# Fitting a minibinder to the helix and strand of an oxidoreductase

The target is an NADP-dependent oxidoreductase domain-containing protein from the leotiomyceta fungi, and the sequence may cover just one domain.

Target: MAPQPKSAVNVVFGAMTIGNGAEQSRVSDLGEAKQILDIFQSYGHNEVDTSRYYGSGSSEEYLGKLNWQERGIVMDTKFYPTVGRGMDKEQWTHRPEHLRENLQRSLKALNAKKVDMWYLHGPDRTTPLHRHPARSQ

Starting binder: SRDRVRLREFDGEDRPLIEAVLEVVEEEFGDIERIEAEADEEEGRVTLFVEFDDGRVTIVVIDF

Here is the predicted structure of the unmutated complex.
């Protein structure tokens, strides 16, 4: 008998603290990470949010080791272009080769062929949106 | 208010990025059967609902 949800609201677990590669990686024991997912799912929740950048990539690696697909987890991950943002020395852009490389890195770390949601997060939001004259509203 | 459109109706300066993203997604996840897009101009966000020929759906979100 499957557990029933405790809430009608979809709750997403943020995996920034899962891993061993950053100061924020407070859950670095794989067994503890497993227990956290067990508890999260016992309340009927199944969506997890991670990123190339969480734990310097180790968040995705931990989730891969925890067999998220067999758990029925809905997996969200992210890629941030780094050019012009000063985030690290790798100069990632939105060029197709950079998109491909980072998606491949996520899939390898997650030990998966696909994810359920992919965010391209962090473009320059200070630039105003433009209306072309031919598309007046 | 958000609008859902077919991808070919999406028109803007961001189209080359959307096309590059979809090219990569198709290369990595498989043949795309259908794409629906939502644009949220207030948030600067495009959400792509990508259905593959095996029926699976991946959601791709681009924050501009």
């Amino acid at each position: 008998m499957a557990p029933q949800p405790k809430s009608a609201v979809n709750v997403v677990f943020g995996a920034m603290t899962i891993g061993n590669g950053a100061e924020q990686s407070r859950v670095s024991d794989l067994g503890e990470a497993k227990q956290i997912l067990d508890i999260f799912q016992s309340y009927g929740h199944n969506e997890v949010d991670t990123s190339r950048y969480y734990g310097s990539g180790s968040s995705e690696e931990y989730l891969g080791k925890l067999n998220w697909q067999e758990r029925g987890i809905v997996m969200d991950t992210k890629f941030y272009p780094t050019v012009g943002r000063g985030m690290d020395k790798e100069q990632w852009t939105h060029r197709p080769e950079h998109l491909r490389e980072n998606l491949q890195r996520s899939l390898k770390a997650l030990n998966a062929k696909k994810v359920d949601m992919w965010y391209l997060h962090g473009p320059d939001r200070t630039t105003p949106l433009h209306r072309h004259p031919a598309r007046s509203q | 208010s958000r609008d859902r459109v077919r991808l070919r109706e999406f028109d803007g300066e961001d189209r080359p990025l959307i096309e590059a993203v979809l090219e990569v997604v198709e290369e990595e996840f498989g043949d795309i059967e259908r794409i629906e897009a939502e644009a949220d101009e207030e948030e600067g966000r495009v959400t792509l609902f990508v259905e593959f020929d095996d029926g699976r759906v991946t959601i791709v979100v681009i924050d501009f």

The site comprises a helix running through P96 to L107, a strand from M117 to L120, and nearby loops. The 64-residue binder lays its first helix against the target's helix and pairs its third strand with the target's strand. Every structure and binding verdict here is predicted, not measured.

Each mutant is compared with the parent, the best design up to that point. Substitutions are always in the binder, and residues numbered 94 and above belong to the target.

## The face of the binder's helix

The first mutant changes A to L at position 20, E to K at 28 and G to S at 44. By the model, it is much less likely to bind, and no reliable complex forms. In the parent, A20 rests against P96, while E28 lies along L103 and hydrogen-bonds to Q104. Leucine may crowd the proline, and lysine brings positive charge near R100, but their effects cannot be separated.

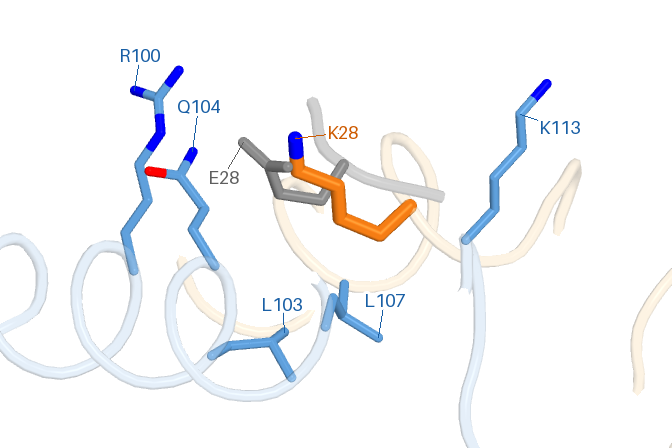
E to K at 28 near R100, L103 and Q104, with the old side chain gray, the new one orange and target residues blue. Each close-up shows one of several predicted models, with close polar atoms joined by dashes; the text goes by what most predictions agree on, which may be fewer bonds.

Next come V to K at 24, E to K at 27 and E to D at 28. Predicted binding becomes far less likely, again without a dependable pose. V24 normally nestles among P96, L99 and R100, and E27 forms a salt bridge with R100. The lysines plausibly put charge into a greasy patch and turn attraction into repulsion.

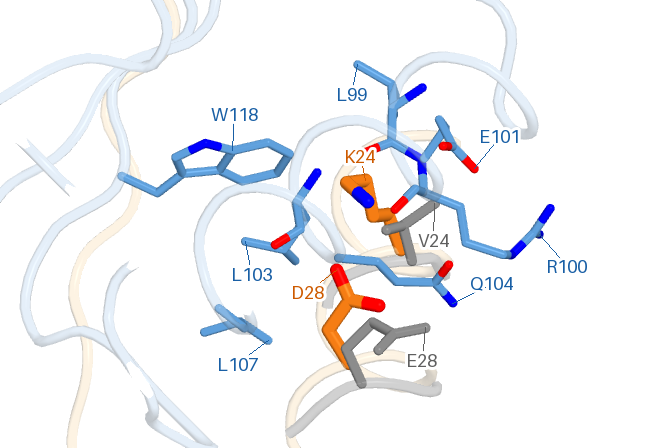
V to K at 24 and E to D at 28, overlaid on the parent's pose near L99, R100, L103 and Q104.

Pairing V to M at 24 with D to L at 63 also makes binding much less likely in the model, which cannot place the binder with confidence. Methionine is hydrophobic but may be too long for valine's niche. D63 pairs with L120 through its backbone, which leucine could also do, so any cost there is less obvious.

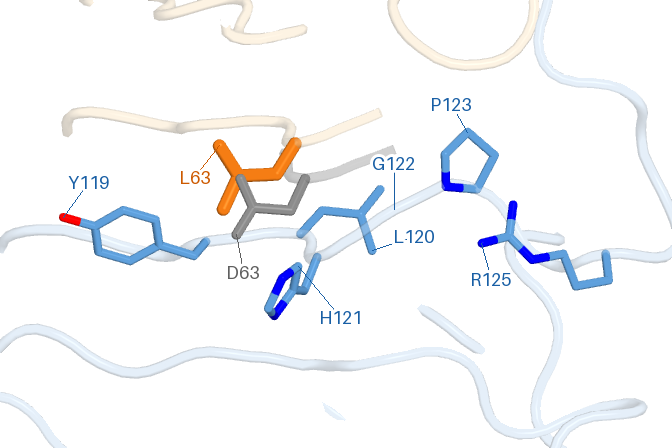
D to L at 63 beside Y119, L120, H121 and G122.

With D to S at 11, E to R at 28 and E to Y at 41, the computed chance of binding drops sharply and the pose becomes uncertain. D11 only grazes R135, and E41 only L129. Suspicion therefore falls on position 28, where another positive side chain approaches R100.

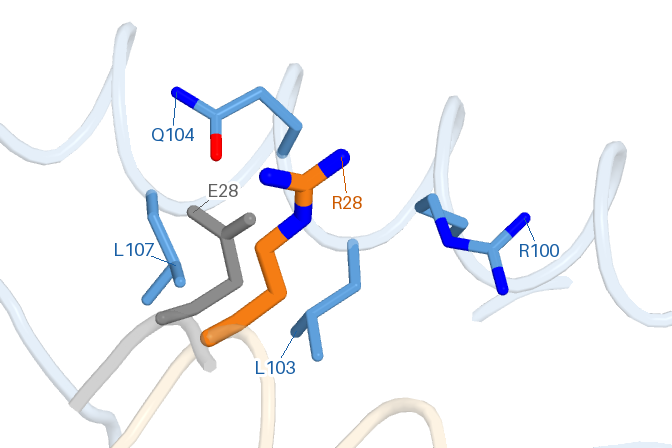
E to R at 28 near R100, L103, Q104 and L107.

## The paired strands

Changing L to M at 17, E to V at 27 and I to E at 59 leaves the binder less likely to bind, by the model. M17 keeps H94 and reaches L120. V27 touches R100 but cannot form the salt bridge, which E28 takes up. E59 retains the backbone bonds to D116 and W118, yet sets an acid against hydrophobic M117, a plausible cost.

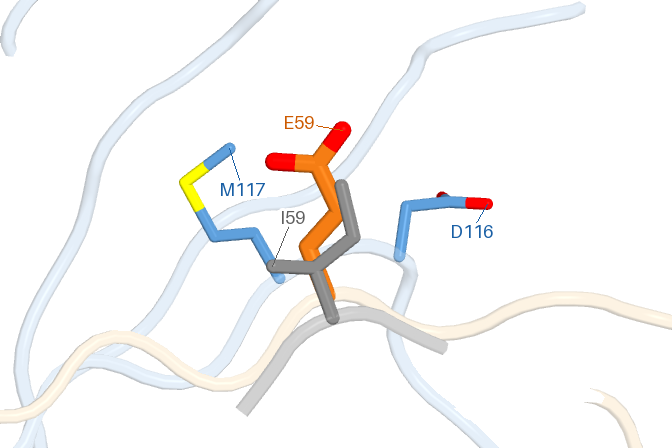
I to E at 59 beside D116 and M117.

The model rates V to I at 25 with V to A at 61 as less likely to bind. I25 meets W118 just as valine does. A61 keeps its backbone bonds to W118 and L120 and still touches Y119, but no longer reaches M117. This suggests that strand pairing benefits from side-chain cover.

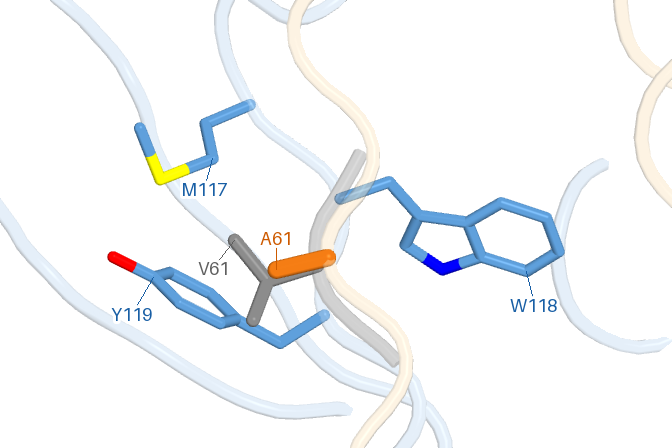
V to A at 61 beside M117, W118 and Y119.

## The end of the helix and the surrounding loops

F to M at 29 and G to R at 44 together make binding much more likely, by the model, and this mutant becomes the parent. F29 contacts L103, L107 and the K113 to V115 loop. M29 touches less, just L103 and K114, but adds a backbone hydrogen bond to K114. A flexible chain may let the helix end settle better than a rigid ring does. R44, like the glycine, merely brushes L129, although neither substitution is tested alone.

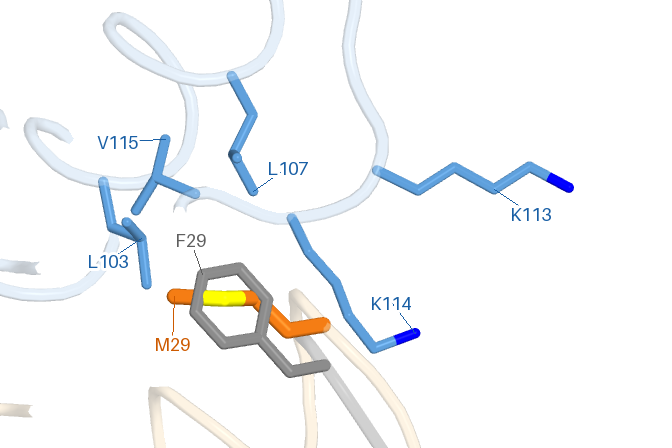
F to M at 29 among L103, L107, K113, K114 and V115.

E to R at 13, P to R at 16 and E to D at 23 leave the predicted likelihood of binding about level, so the parent stays. R13 trades a faint contact with H130 for a hydrogen bond to the P128 backbone, to no evident benefit. Positions 16 and 23 make no lasting contact before or after.

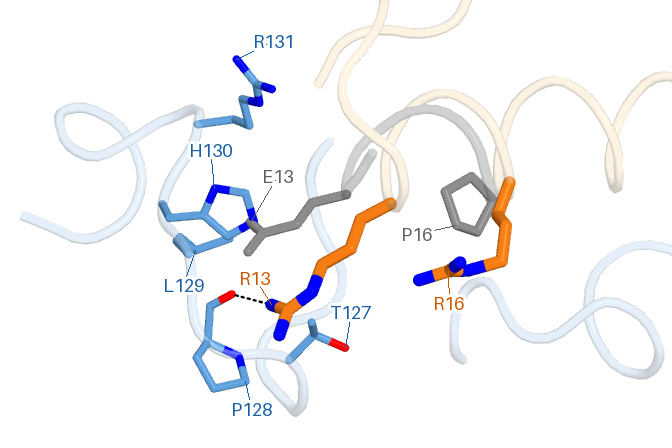
E to R at 13 and P to R at 16 near P128, L129 and H130.

A mutant with E to P at 28, E to D at 42 and D to E at 63 is far less likely to bind in the model and finds no convincing pose. Proline cannot offer E28's hydrogen bond to Q104 and may distort the helix. Position 42 lies off the interface, while the longer acid at 63 could disturb the fit near L120.

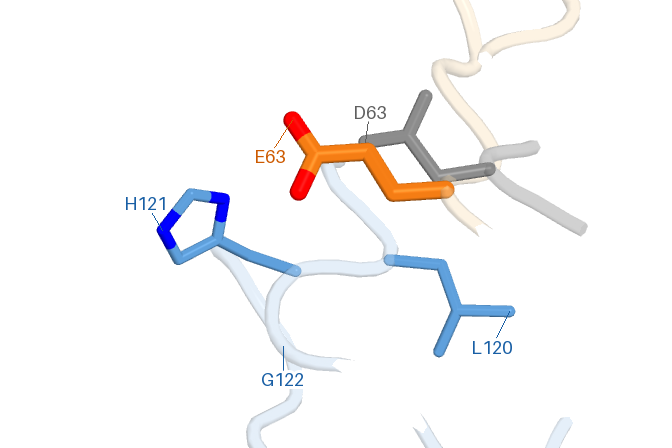
D to E at 63 beside L120, H121 and G122.

R to W at 2, combined with E to R at 13 and E to D at 23, is more likely to bind, by the model, and is carried forward. W2 and D23 have no regular target contacts, and R13 only skims T127 to L129. Elsewhere, I62 regains a contact with L120 lost when M29 and R44 came in, and D63 hydrogen-bonds to the G122 backbone. The substitutions' own contacts do not explain the gain, which may be indirect.

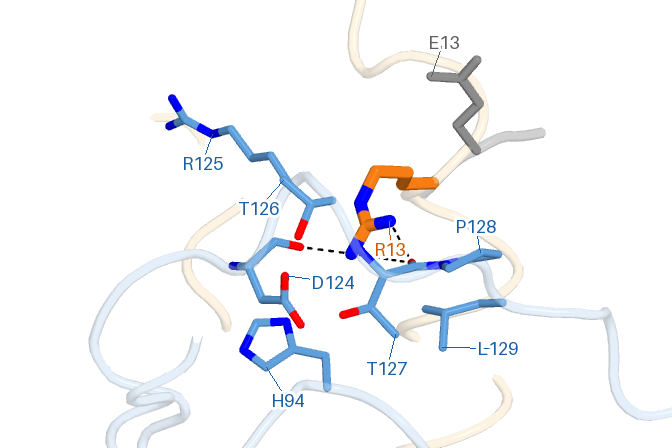
E to R at 13 near T127, P128 and L129, with the previous binder overlaid on the new pose.

## Where the helices meet

R to L at 13, E to D at 19 and E to G at 28 make little difference to how likely the model finds binding, and are not kept. Positions 13 and 19 sit clear of the target. G28 gives up L103 and Q104, but the binder shifts and V24 reaches W118. E28's contacts thus appear dispensable when the interface can rearrange.

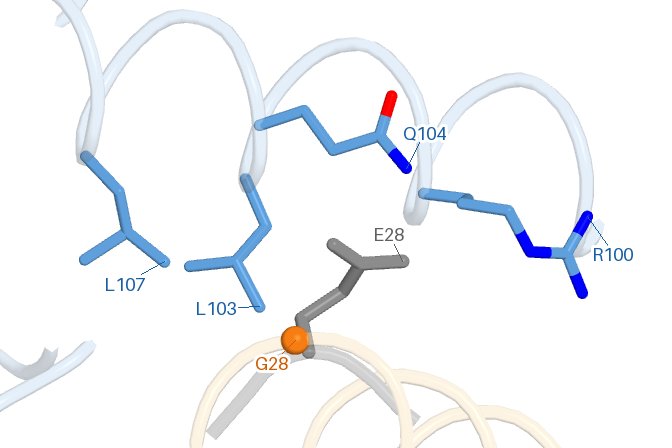
E to G at 28 near R100, L103, Q104 and L107.

After V to T at 24, D to L at 54 and T to F at 58, binding is predicted to be much less likely. The more polar T24 loses L103, and L54 forfeits a salt bridge with K114. F58 spreads across V115 to W118 but drops threonine's hydrogen bond to the V115 backbone. M29's hydrogen bond to K114 and F52's contact with it also vanish, suggesting that the bulky ring unsettles the grip on this loop.

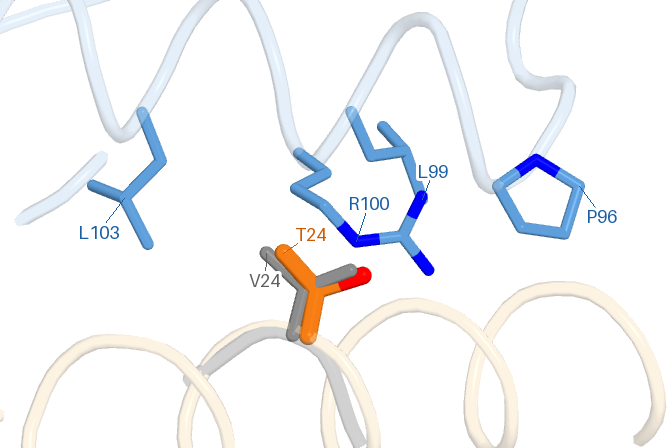
V to T at 24 near L99, R100 and L103, with the parent overlaid on the new pose.

The model judges E to D at 27, E to K at 28 and I to L at 32 far less likely to bind. D27 preserves the R100 salt bridge, K28 still hydrogen-bonds to Q104, and L32 stays off the target. However, K28 now lies against the like-charged R100, and D63 loses G122. Charge repulsion is a reasonable guess, since the contacts otherwise change little.

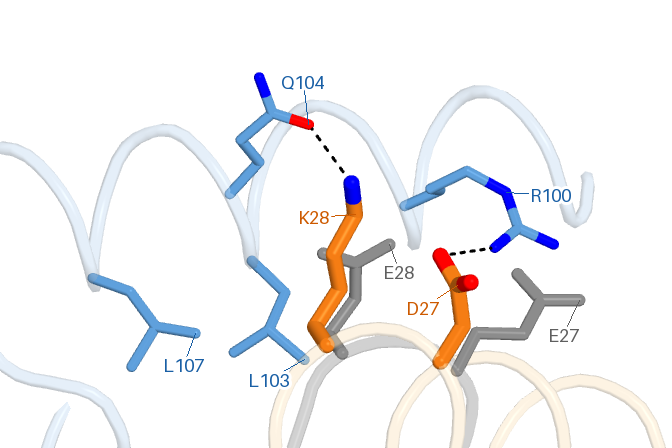
E to D at 27 and E to K at 28 near R100, L103 and Q104.

## Along the strand and its neighbouring helix

With R to E at 13, E to D at 19 and I to L at 59, the modelled odds of binding hardly move, and the parent stands. L59 reproduces isoleucine's backbone bonds and M117 contact, so another hydrophobic residue seems acceptable. D19 picks up R135 while A20 loses P96. E13 leaves the target, implying that the arginine contributes little.

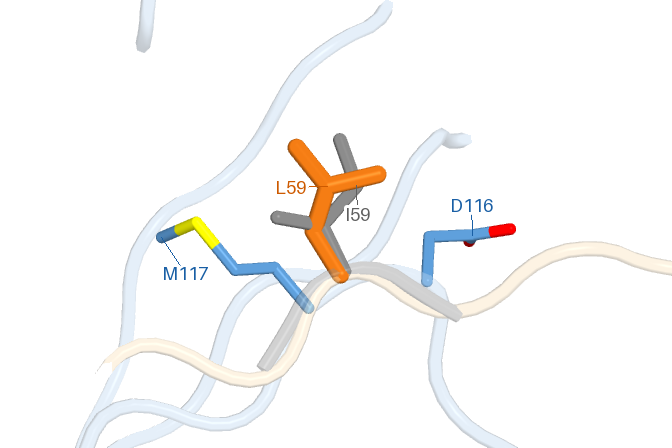
I to L at 59 beside D116 and M117.

E to H at 27 with M to E at 29 makes binding much less likely, by the model, and no trustworthy complex emerges. Histidine cannot replace the acid paired with R100. Glutamate puts charge where methionine, in this parent, leans on L107 and K114, probably a poor match for the leucine.

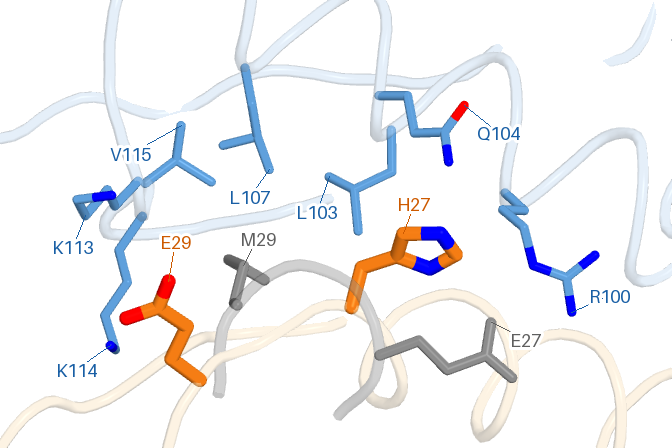
E to H at 27 and M to E at 29, overlaid on the parent's pose near R100, L107 and K114.

For V to P at 25 with I to R at 59, predicted binding is far less likely, with no settled pose. Proline may kink the helix where V25 meets W118. Arginine, like the earlier glutamate, would place charge against M117.

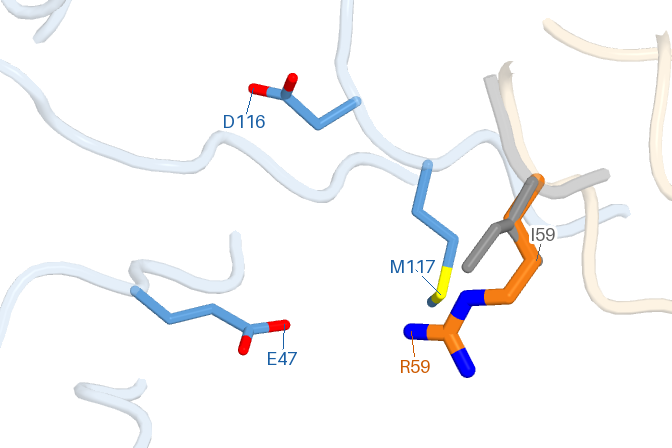
I to R at 59, overlaid on the parent's pose beside D116 and M117.

D to H at 3, E to P at 9 and F to L at 64 yield a mutant more likely to bind, by the model, and it replaces the parent. Positions 3 and 9 stay away from the target, and L64 keeps phenylalanine's backbone hydrogen bond to R125. The contacts leave this gain unexplained.

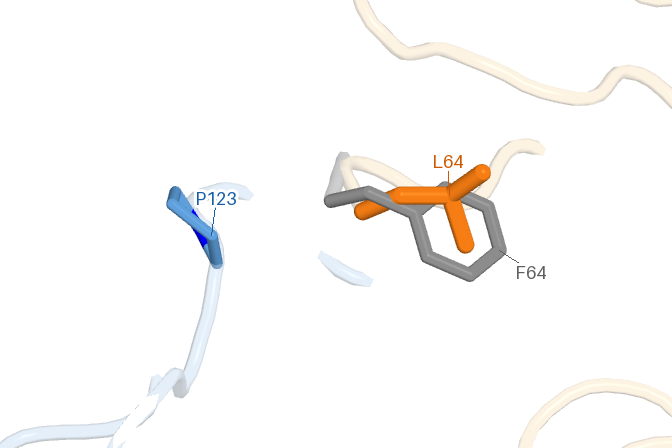
F to L at 64 beside P123.

## What the target asks of a binder

That last mutant is the best overall, predicted to be much more likely to bind than the start. It carries W2, H3, P9, R13, D23, M29, R44 and L64.

Final binder: SWHRVRLRPFDGRDRPLIEAVLDVVEEEMGDIERIEAEADEEERRVTLFVEFDDGRVTIVVIDL

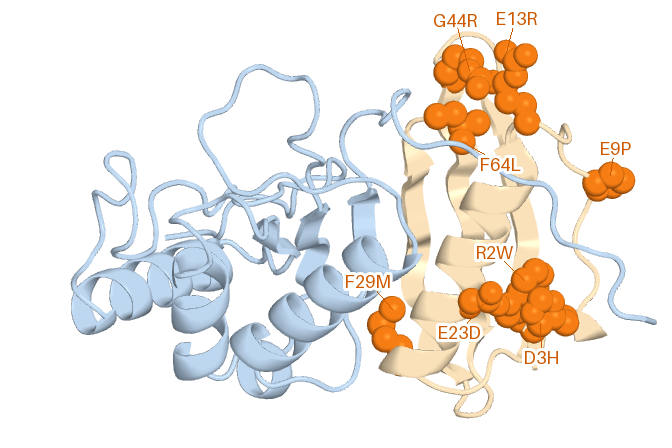
The final complex, with the target pale blue, the binder pale orange and side chains that differ from the start as orange spheres.

Because substitutions come in groups, lessons about single positions are inferences. On the binder's helix, the predictions favor compact hydrophobic residues at 20, 24 and 25, facing P96, L99, L103 and W118. They favor glutamate at 27 for R100 and methionine at 29 by L107 and K114. Position 28 tolerates glycine as well as glutamate.

On the strand, they favor backbone pairing with D116, W118 and L120, with isoleucine or leucine at 59 and valine at 61 covering M117. The best design also keeps D54 for K114, T58 for the V115 backbone, and D63 for Y119 and G122.

The changes to avoid, by the model, are positive charge near R100, charge at 24, 29 or 59, proline at 25 or 28, a bulky ring at 58 and a smaller side chain at 61.